# Reading the interface between a minibinder and a FeoA-like protein

The starting design is a helical minibinder of 89 residues that lays its second and third helices across strands and loops of its target, a FeoA-like protein from Pseudomonadota. All structures and binding outcomes here are computed predictions, not measurements.

Target sequence: MPSKTFDGSDASSAHTPLHRLPKGSRARVVEIAASALFGDMDDQVTLRLKELGFLPGATLQVIGFGLFGTDPIAVRINGTKFGLRRAEAEKVLAILHSA

Starting design: SMSLEEIIEKYLAKPMTLKVFFELFERLFFFLVKNAADPVLDVFFASFKRLEKFVFKVLKSGKPVEPKALKKEVKKELKKVLKEYRKHQ

The binder's F21, F22, F25, F48 and E52 gather around the target loop that carries L67 and F68. Binder residues F29, F30, V33, L41 and F45 cover the neighbouring surface, which is mostly strand. Salt bridges join binder E26 to target R85, and binder D38 to target R76 and K81.

## 1. F30Q

In helix 2, the binder's F30 rests against target P72, G83 and R85. How does the F30Q variant fare compared with the starting design?

It is predicted to fare worse. Q30 finds no lasting contact, and the salt bridge from binder E26 to target R85 disappears. A flexible, polar amide probably cannot replace a flat ring over proline and glycine.

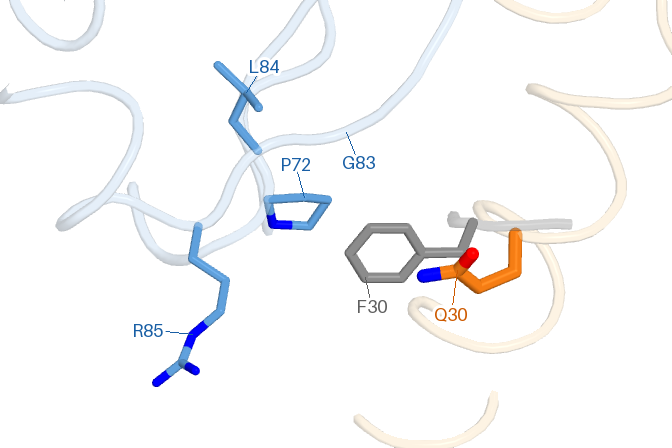
F30Q beside target P72, G83 and R85, with the old side chain gray, the new one orange and target residues blue. The close-ups each come from a single predicted structure, whose polar contacts are dashed; the text counts only contacts that most of the models share.

## 2. F30N

F30N puts a shorter amide in place of the same ring over target P72, G83 and R85. What is the consequence for binding?

Predicted binding is reduced. N30 also fails to settle on the target, and binder F29 loses touch with target I73. Together, the amides suggest that this patch needs a broad, nonpolar side chain.

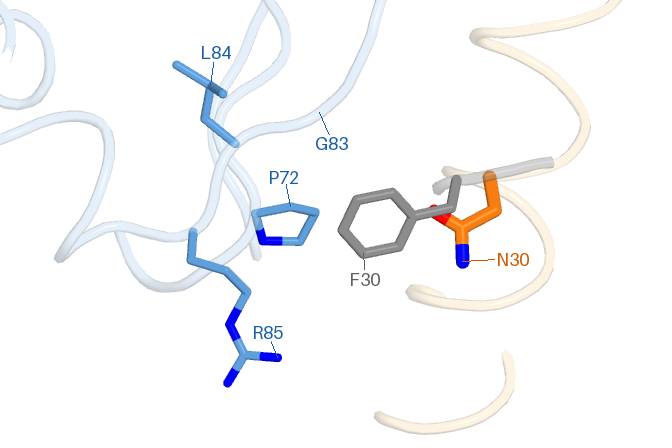
F30N with target P72, G83, L84 and R85.

## 3. V33Q

The binder's V33, further along helix 2, sits against target K81 and F82. Does the V33Q variant hold the target more tightly?

Seemingly not; its predicted grip loosens sharply. The variant has no reliable placement on the target, so its contacts cannot be read. Glutamine may be too long and polar for the space valine fills.

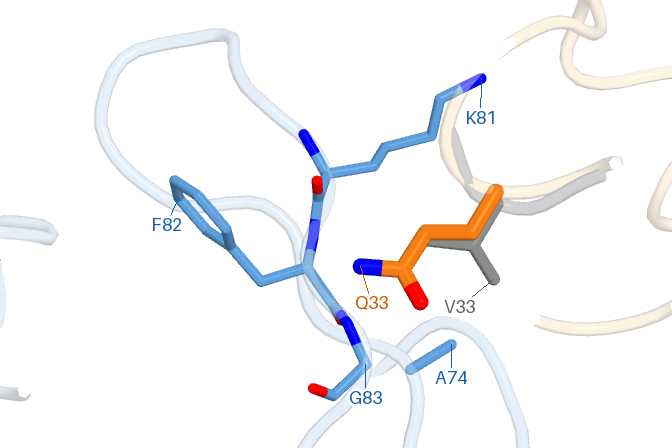
V33Q laid onto the earlier design's pose, with target A74, K81, F82 and G83.

## 4. F25L, F29L and E52K

Binder F25 touches target G66 and L67, while binder F29 covers target P72, I73 and A74. From helix 3, E52 lies against target L67 and F68 and hydrogen-bonds to the F68 backbone. Do F25L, F29L and E52K together affect binding?

They seem to: modelled binding weakens greatly. L25 has no steady partner, L29 reaches only P72, and K52 keeps only L67. Smaller side chains and the lost hydrogen bond could all contribute, but their shares cannot be separated.

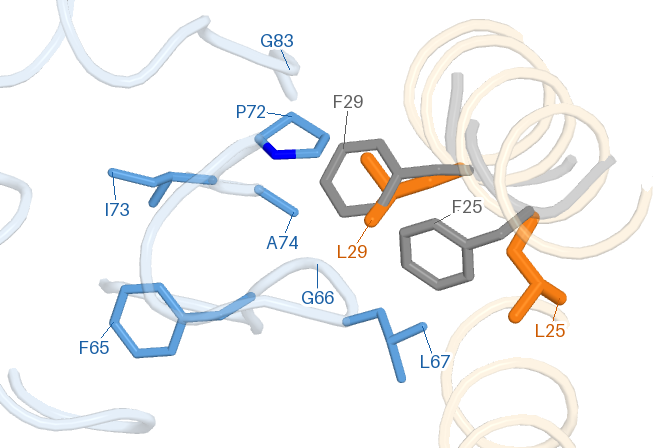
F29L and F25L with target G66, L67, P72, I73 and A74.

## 5. F25Y

F25Y adds a hydroxyl to the binder ring that lies on target G66 and L67. Frankly, is that bad news for binding?

Yes, predicted binding suffers. Y25 keeps those contacts and even gains a hydrogen bond to the backbone of target F65, so the contacts do not explain the decline. Taking the hydroxyl out of water may cost more than the bond repays.

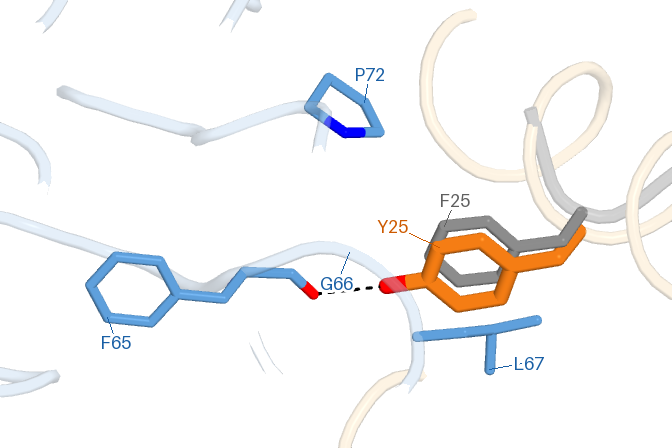
F25Y with target F65, G66, L67 and P72.

## 6. E26R

E26R reverses the charge of the helix 2 residue that forms a salt bridge with target R85. How does this variant compare with the best design so far, still the starting one?

It fares worse in the prediction. R26 places a positive charge near R85, so repulsion probably takes the place of attraction.

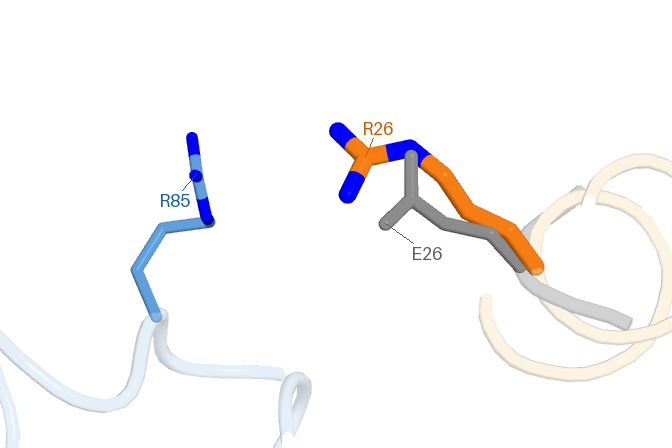
E26R beside target R85.

## 7. E26D

E26D keeps the negative charge that pairs with target R85 but shortens the side chain by one carbon. What does that mean for binding?

Predicted binding is enhanced, and E26D is carried forward. D26 forms the same salt bridge, so the contacts alone do not show why. The shorter side chain may give up less freedom of movement when it pairs.

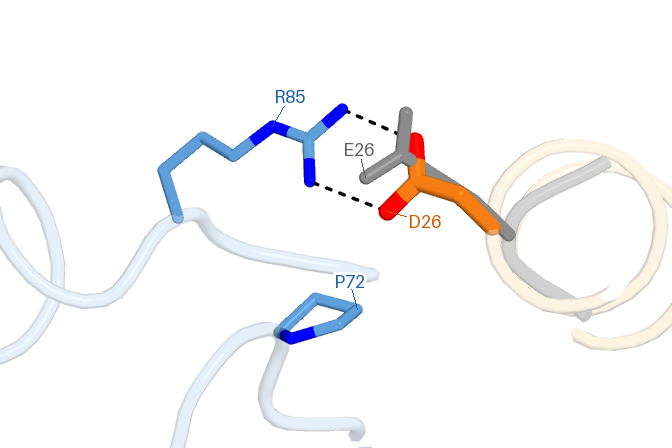
E26D with target P72 and R85.

## 8. V81I

The binder's V81 lies in helix 4 and has no regular contact with the target. Does the slightly bulkier V81I variant hold on more tightly?

Seemingly yes, by prediction, and V81I joins the best design so far. I81 also stays off the target, but binder F29 gains target F65 and G66, and binder V33 gains target A74, while binder F25 loses G66. The effect looks indirect, perhaps a shift in how the helices pack together.

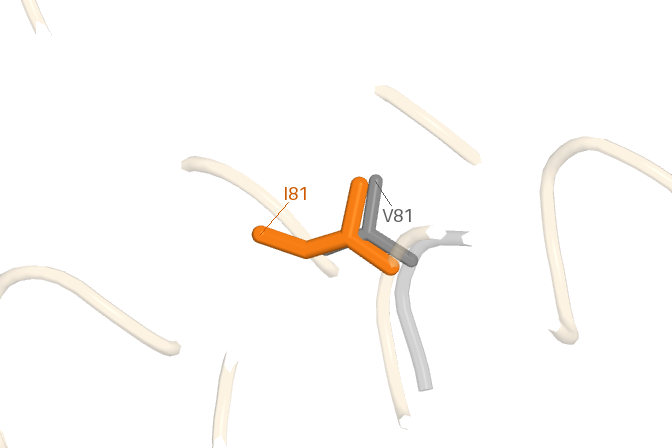
V81I in the binder, with no target residue close enough to be drawn.

## 9. F21R, D38Y and L41E

Binder F21 touches target L67. In helix 3, D38 pairs with target R76 and K81, and L41 leans on that same lysine. Do F21R, D38Y and L41E change how the binder binds?

They appear to: predicted binding is much weaker, and no dependable pose emerges. Removing the charge at 38 while adding charges at two nonpolar contacts plausibly disrupts the fit, though no single edit can be blamed.

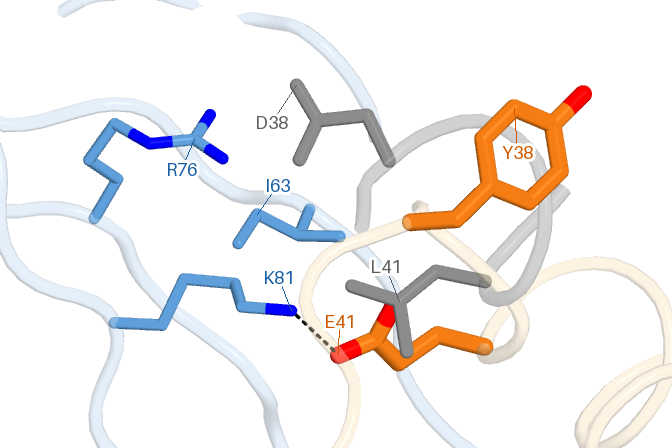
D38Y and L41E with target I63, R76 and K81.

## 10. E52L

Binder E52 rests on target L67 and F68 and accepts a hydrogen bond from the F68 backbone. Is the nonpolar E52L bad news here?

Yes, computed binding suffers. L52 still touches L67 and F68 but cannot make the hydrogen bond, which is a likely reason. Packing also shifts elsewhere, with binder F21 leaving target L67 and binder F29 leaving target F65 and G66.

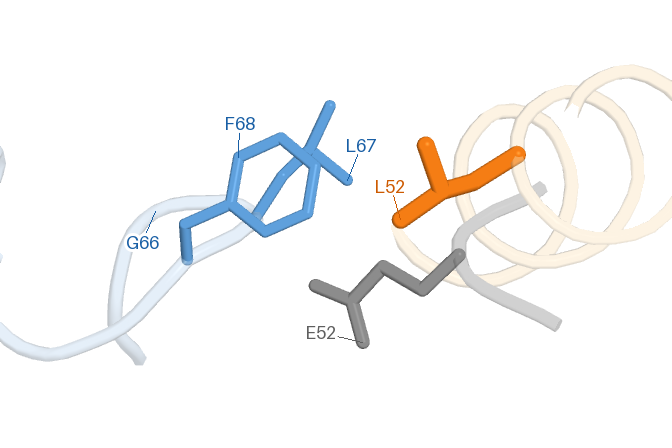
E52L with target G66, L67 and F68.

## 11. F21L, F25S and F48Q

The binder's F21 and F25 in helix 2 and F48 in helix 3 all meet target L67, and F48 also touches target G66. How does a variant with F21L, F25S and F48Q fare against the best design so far?

It is predicted to fare better, and all three edits are kept. L21 and S25 still touch L67. Q48 retains the old packing and adds hydrogen bonds to the backbone of target F65 and L67. These bonds may secure the loop, although the variant does not isolate any one edit.

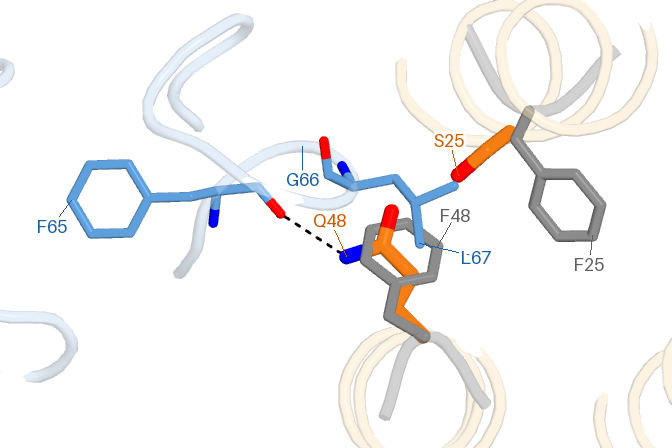
F48Q and F25S with target F65, G66 and L67.

## 12. L41I

L41I moves the branch point of the helix 3 side chain that leans on target K81. What is the upshot for binding?

Predicted binding is essentially unaltered, so leucine stays. I41 meets the same lysine, suggesting that either aliphatic shape can serve.

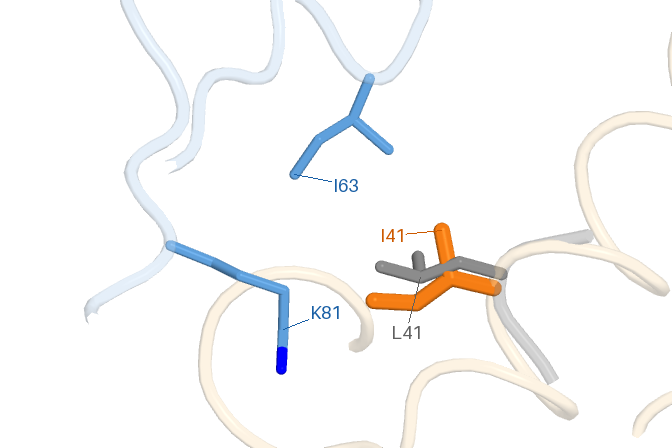
L41I with target I63 and K81.

## 13. V33P

V33P puts proline into helix 2, where valine contacts target K81 and F82. Does this variant grip the target more firmly?

Seemingly not; the modelled grip is far looser. P33 touches the same residues, so the contacts offer no explanation. Proline lacks the backbone NH that helical hydrogen bonding needs, and it may distort this part of the binder.

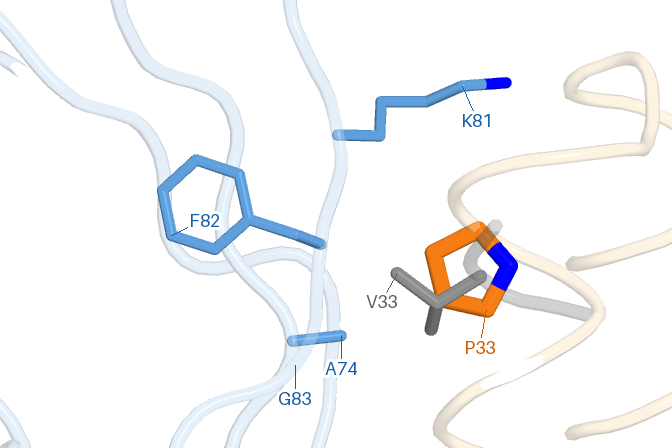
V33P with target A74, K81, F82 and G83.

## 14. D26E, F30Y and E52F

Binder D26 pairs with target R85, and binder F30 covers target P72, G83 and R85. Binder E52 touches target L67 and F68 and bonds to the F68 backbone. Do D26E, F30Y and E52F make a difference to binding?

They seem to: predicted binding falls steeply. E26 keeps the salt bridge, and Y30 stays on P72 and G83 while hydrogen-bonding to R85. F52 touches only F68, with no backbone bond, and binder Q48 loses its backbone bonds too. A less secure loop is a plausible cause, but the other edits may contribute, especially as D26E undoes an earlier gain.

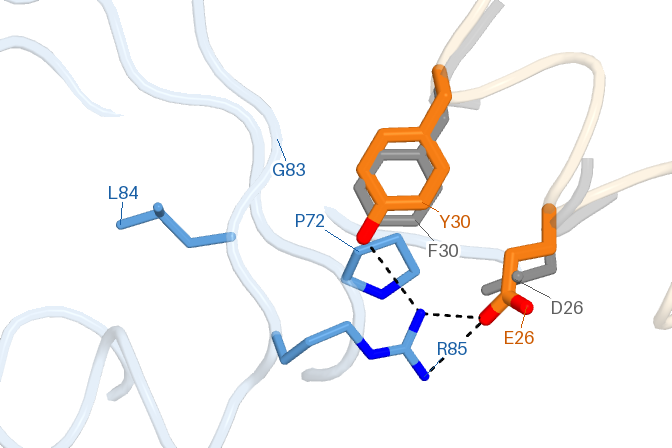
F30Y and D26E with target P72, G83, L84 and R85.

## 15. F22L

F22L trims the helix 2 ring that rests on target L67 and F68 to a leucine. Honestly, is that bad news for binding?

No, the prediction is neutral, and the edit is not adopted. L22 reaches the same residues, so nonpolar contact seems to matter more here than an aromatic ring.

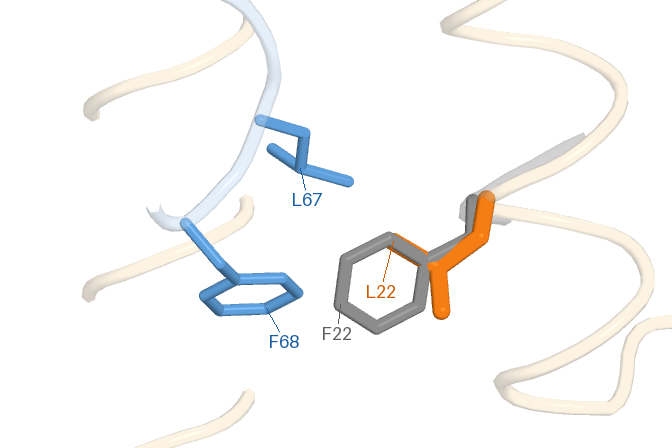
F22L with target L67 and F68.

## 16. F29D

Binder F29 now spreads over target F65, G66, P72, I73 and A74. How does F29D fare beside the best design so far?

It is predicted to fare worse. D29 retains only P72, and binder D26 ends up near the like charge of target D71. A small, charged side chain probably leaves this largely nonpolar patch poorly covered.

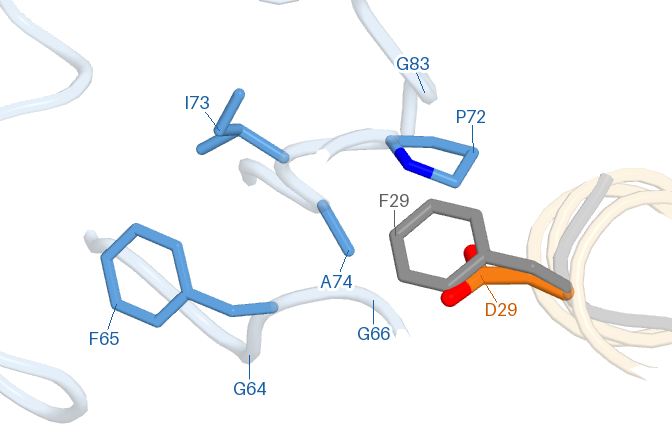
F29D with target F65, G66, P72, I73 and A74.

## 17. F22L, S25F and F56K

Binder F22 touches target L67 and F68. The binder's S25 also meets L67, and its F56, in helix 3, meets F68. What do F22L, S25F and F56K together mean for binding?

Computed binding is about the same, and the edits are set aside. Each new side chain keeps its predecessor's partners, while binder F29 gains target G64. These positions look tolerant, though opposing effects could be cancelling.

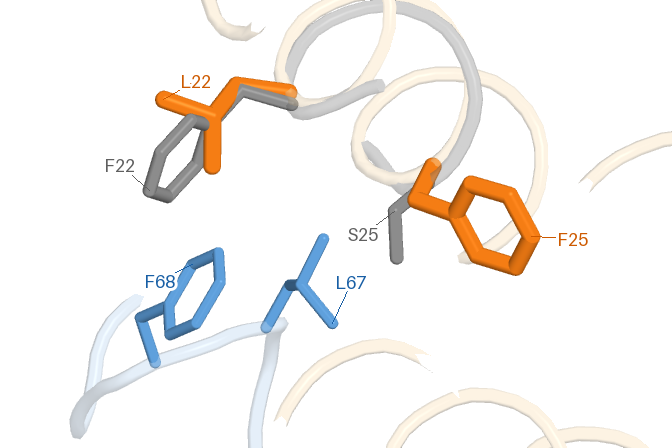
F22L and S25F with target L67 and F68.

## 18. L21F, S25F and F56K

L21F and S25F restore the starting rings at positions that touch target L67, and F56K replaces a ring on target F68. Does this variant hold on more tightly?

Seemingly not; its predicted grip stays similar, and the best design so far stands. The edited positions keep their partners, although binder Q48 loses its bond to the L67 backbone. This hints that F48Q matters most in variant 11, but the accompanying F56K leaves that uncertain.

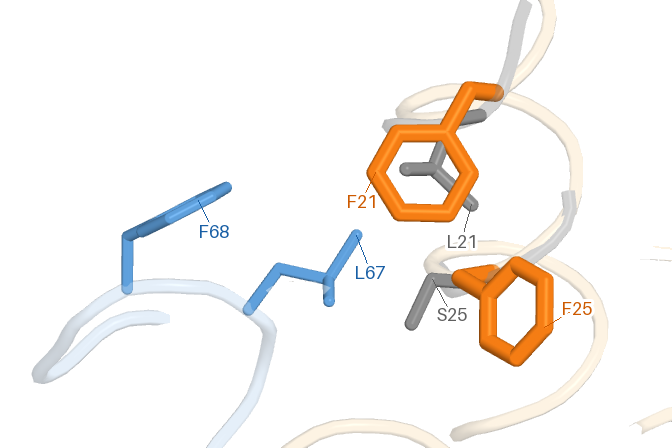
L21F and S25F with target L67 and F68.

## 19. F29D, Q48S and E52D

Binder F29 covers the patch around target P72, while binder Q48 and E52 bond to the backbone of target F65, L67 and F68. Do F29D, Q48S and E52D affect binding?

They seem to: predicted binding weakens severely, and the binder cannot be placed with confidence. F29D is already unfavorable alone, and the shorter S48 and D52 may also fail to reach the target backbone.

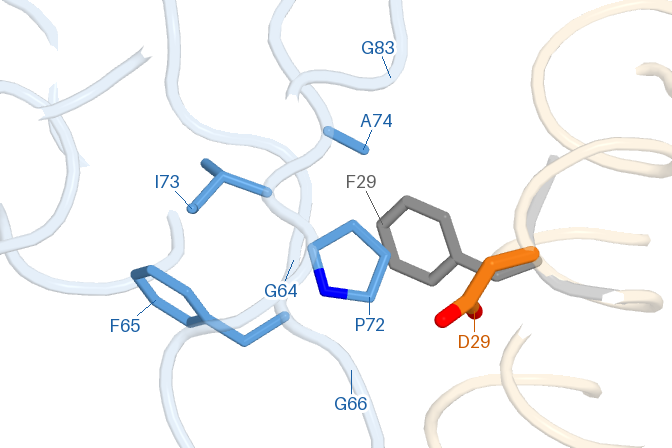
F29D laid onto the earlier design's pose, with target F65, G66, P72, I73 and A74.

## The best design and what the target wants

The best design overall is variant 11, which carries F21L, F25S, E26D, F48Q and V81I. It is predicted to bind far better than the starting design, and its interface is modelled with confidence.

Final design: SMSLEEIIEKYLAKPMTLKVLFELSDRLFFFLVKNAADPVLDVFFASQKRLEKFVFKVLKSGKPVEPKALKKEVKKELKKILKEYRKHQ

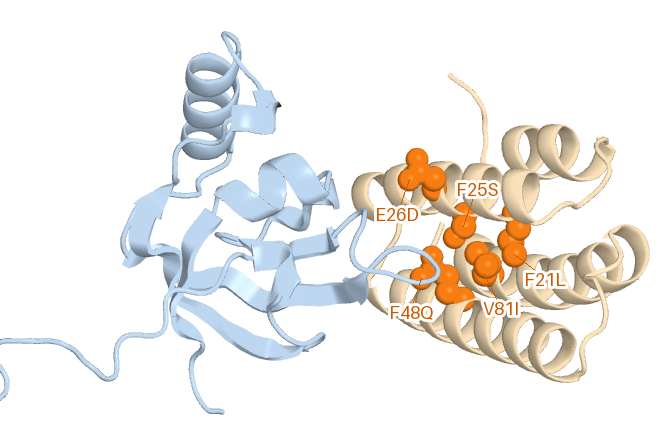
The whole final complex, with the target pale blue, the binder pale orange and the side chains that differ from the start as orange spheres.

The predictions favor a nonpolar centre on helix 2: phenylalanines at binder positions 29 and 30 over the surface around target P72, and a compact valine at 33 against target K81 and F82. They favor an acid facing target R85, with aspartate ahead of glutamate at 26. The best design also keeps binder D38 paired with target R76 and K81, and binder F45 on target I63 and G64, though neither is tested alone.

At the target's L67 and F68 loop, the predictions favor side chains that both pack and hydrogen-bond to the backbone, namely glutamate at 52 and probably glutamine at 48. Binder positions 22 and 41 accept similar nonpolar residues, and 21, 25 and 56 show some latitude in combined edits. Away from the interface, isoleucine is preferred to valine at binder position 81.

The choices predicted to weaken binding are amides at 30, aspartate at 29, glutamine or proline at 33, arginine at 26, and replacements at 52 that give up the backbone bond. Tyrosine at 25 is also disfavored, a reminder that an added hydrogen bond does not guarantee a better design.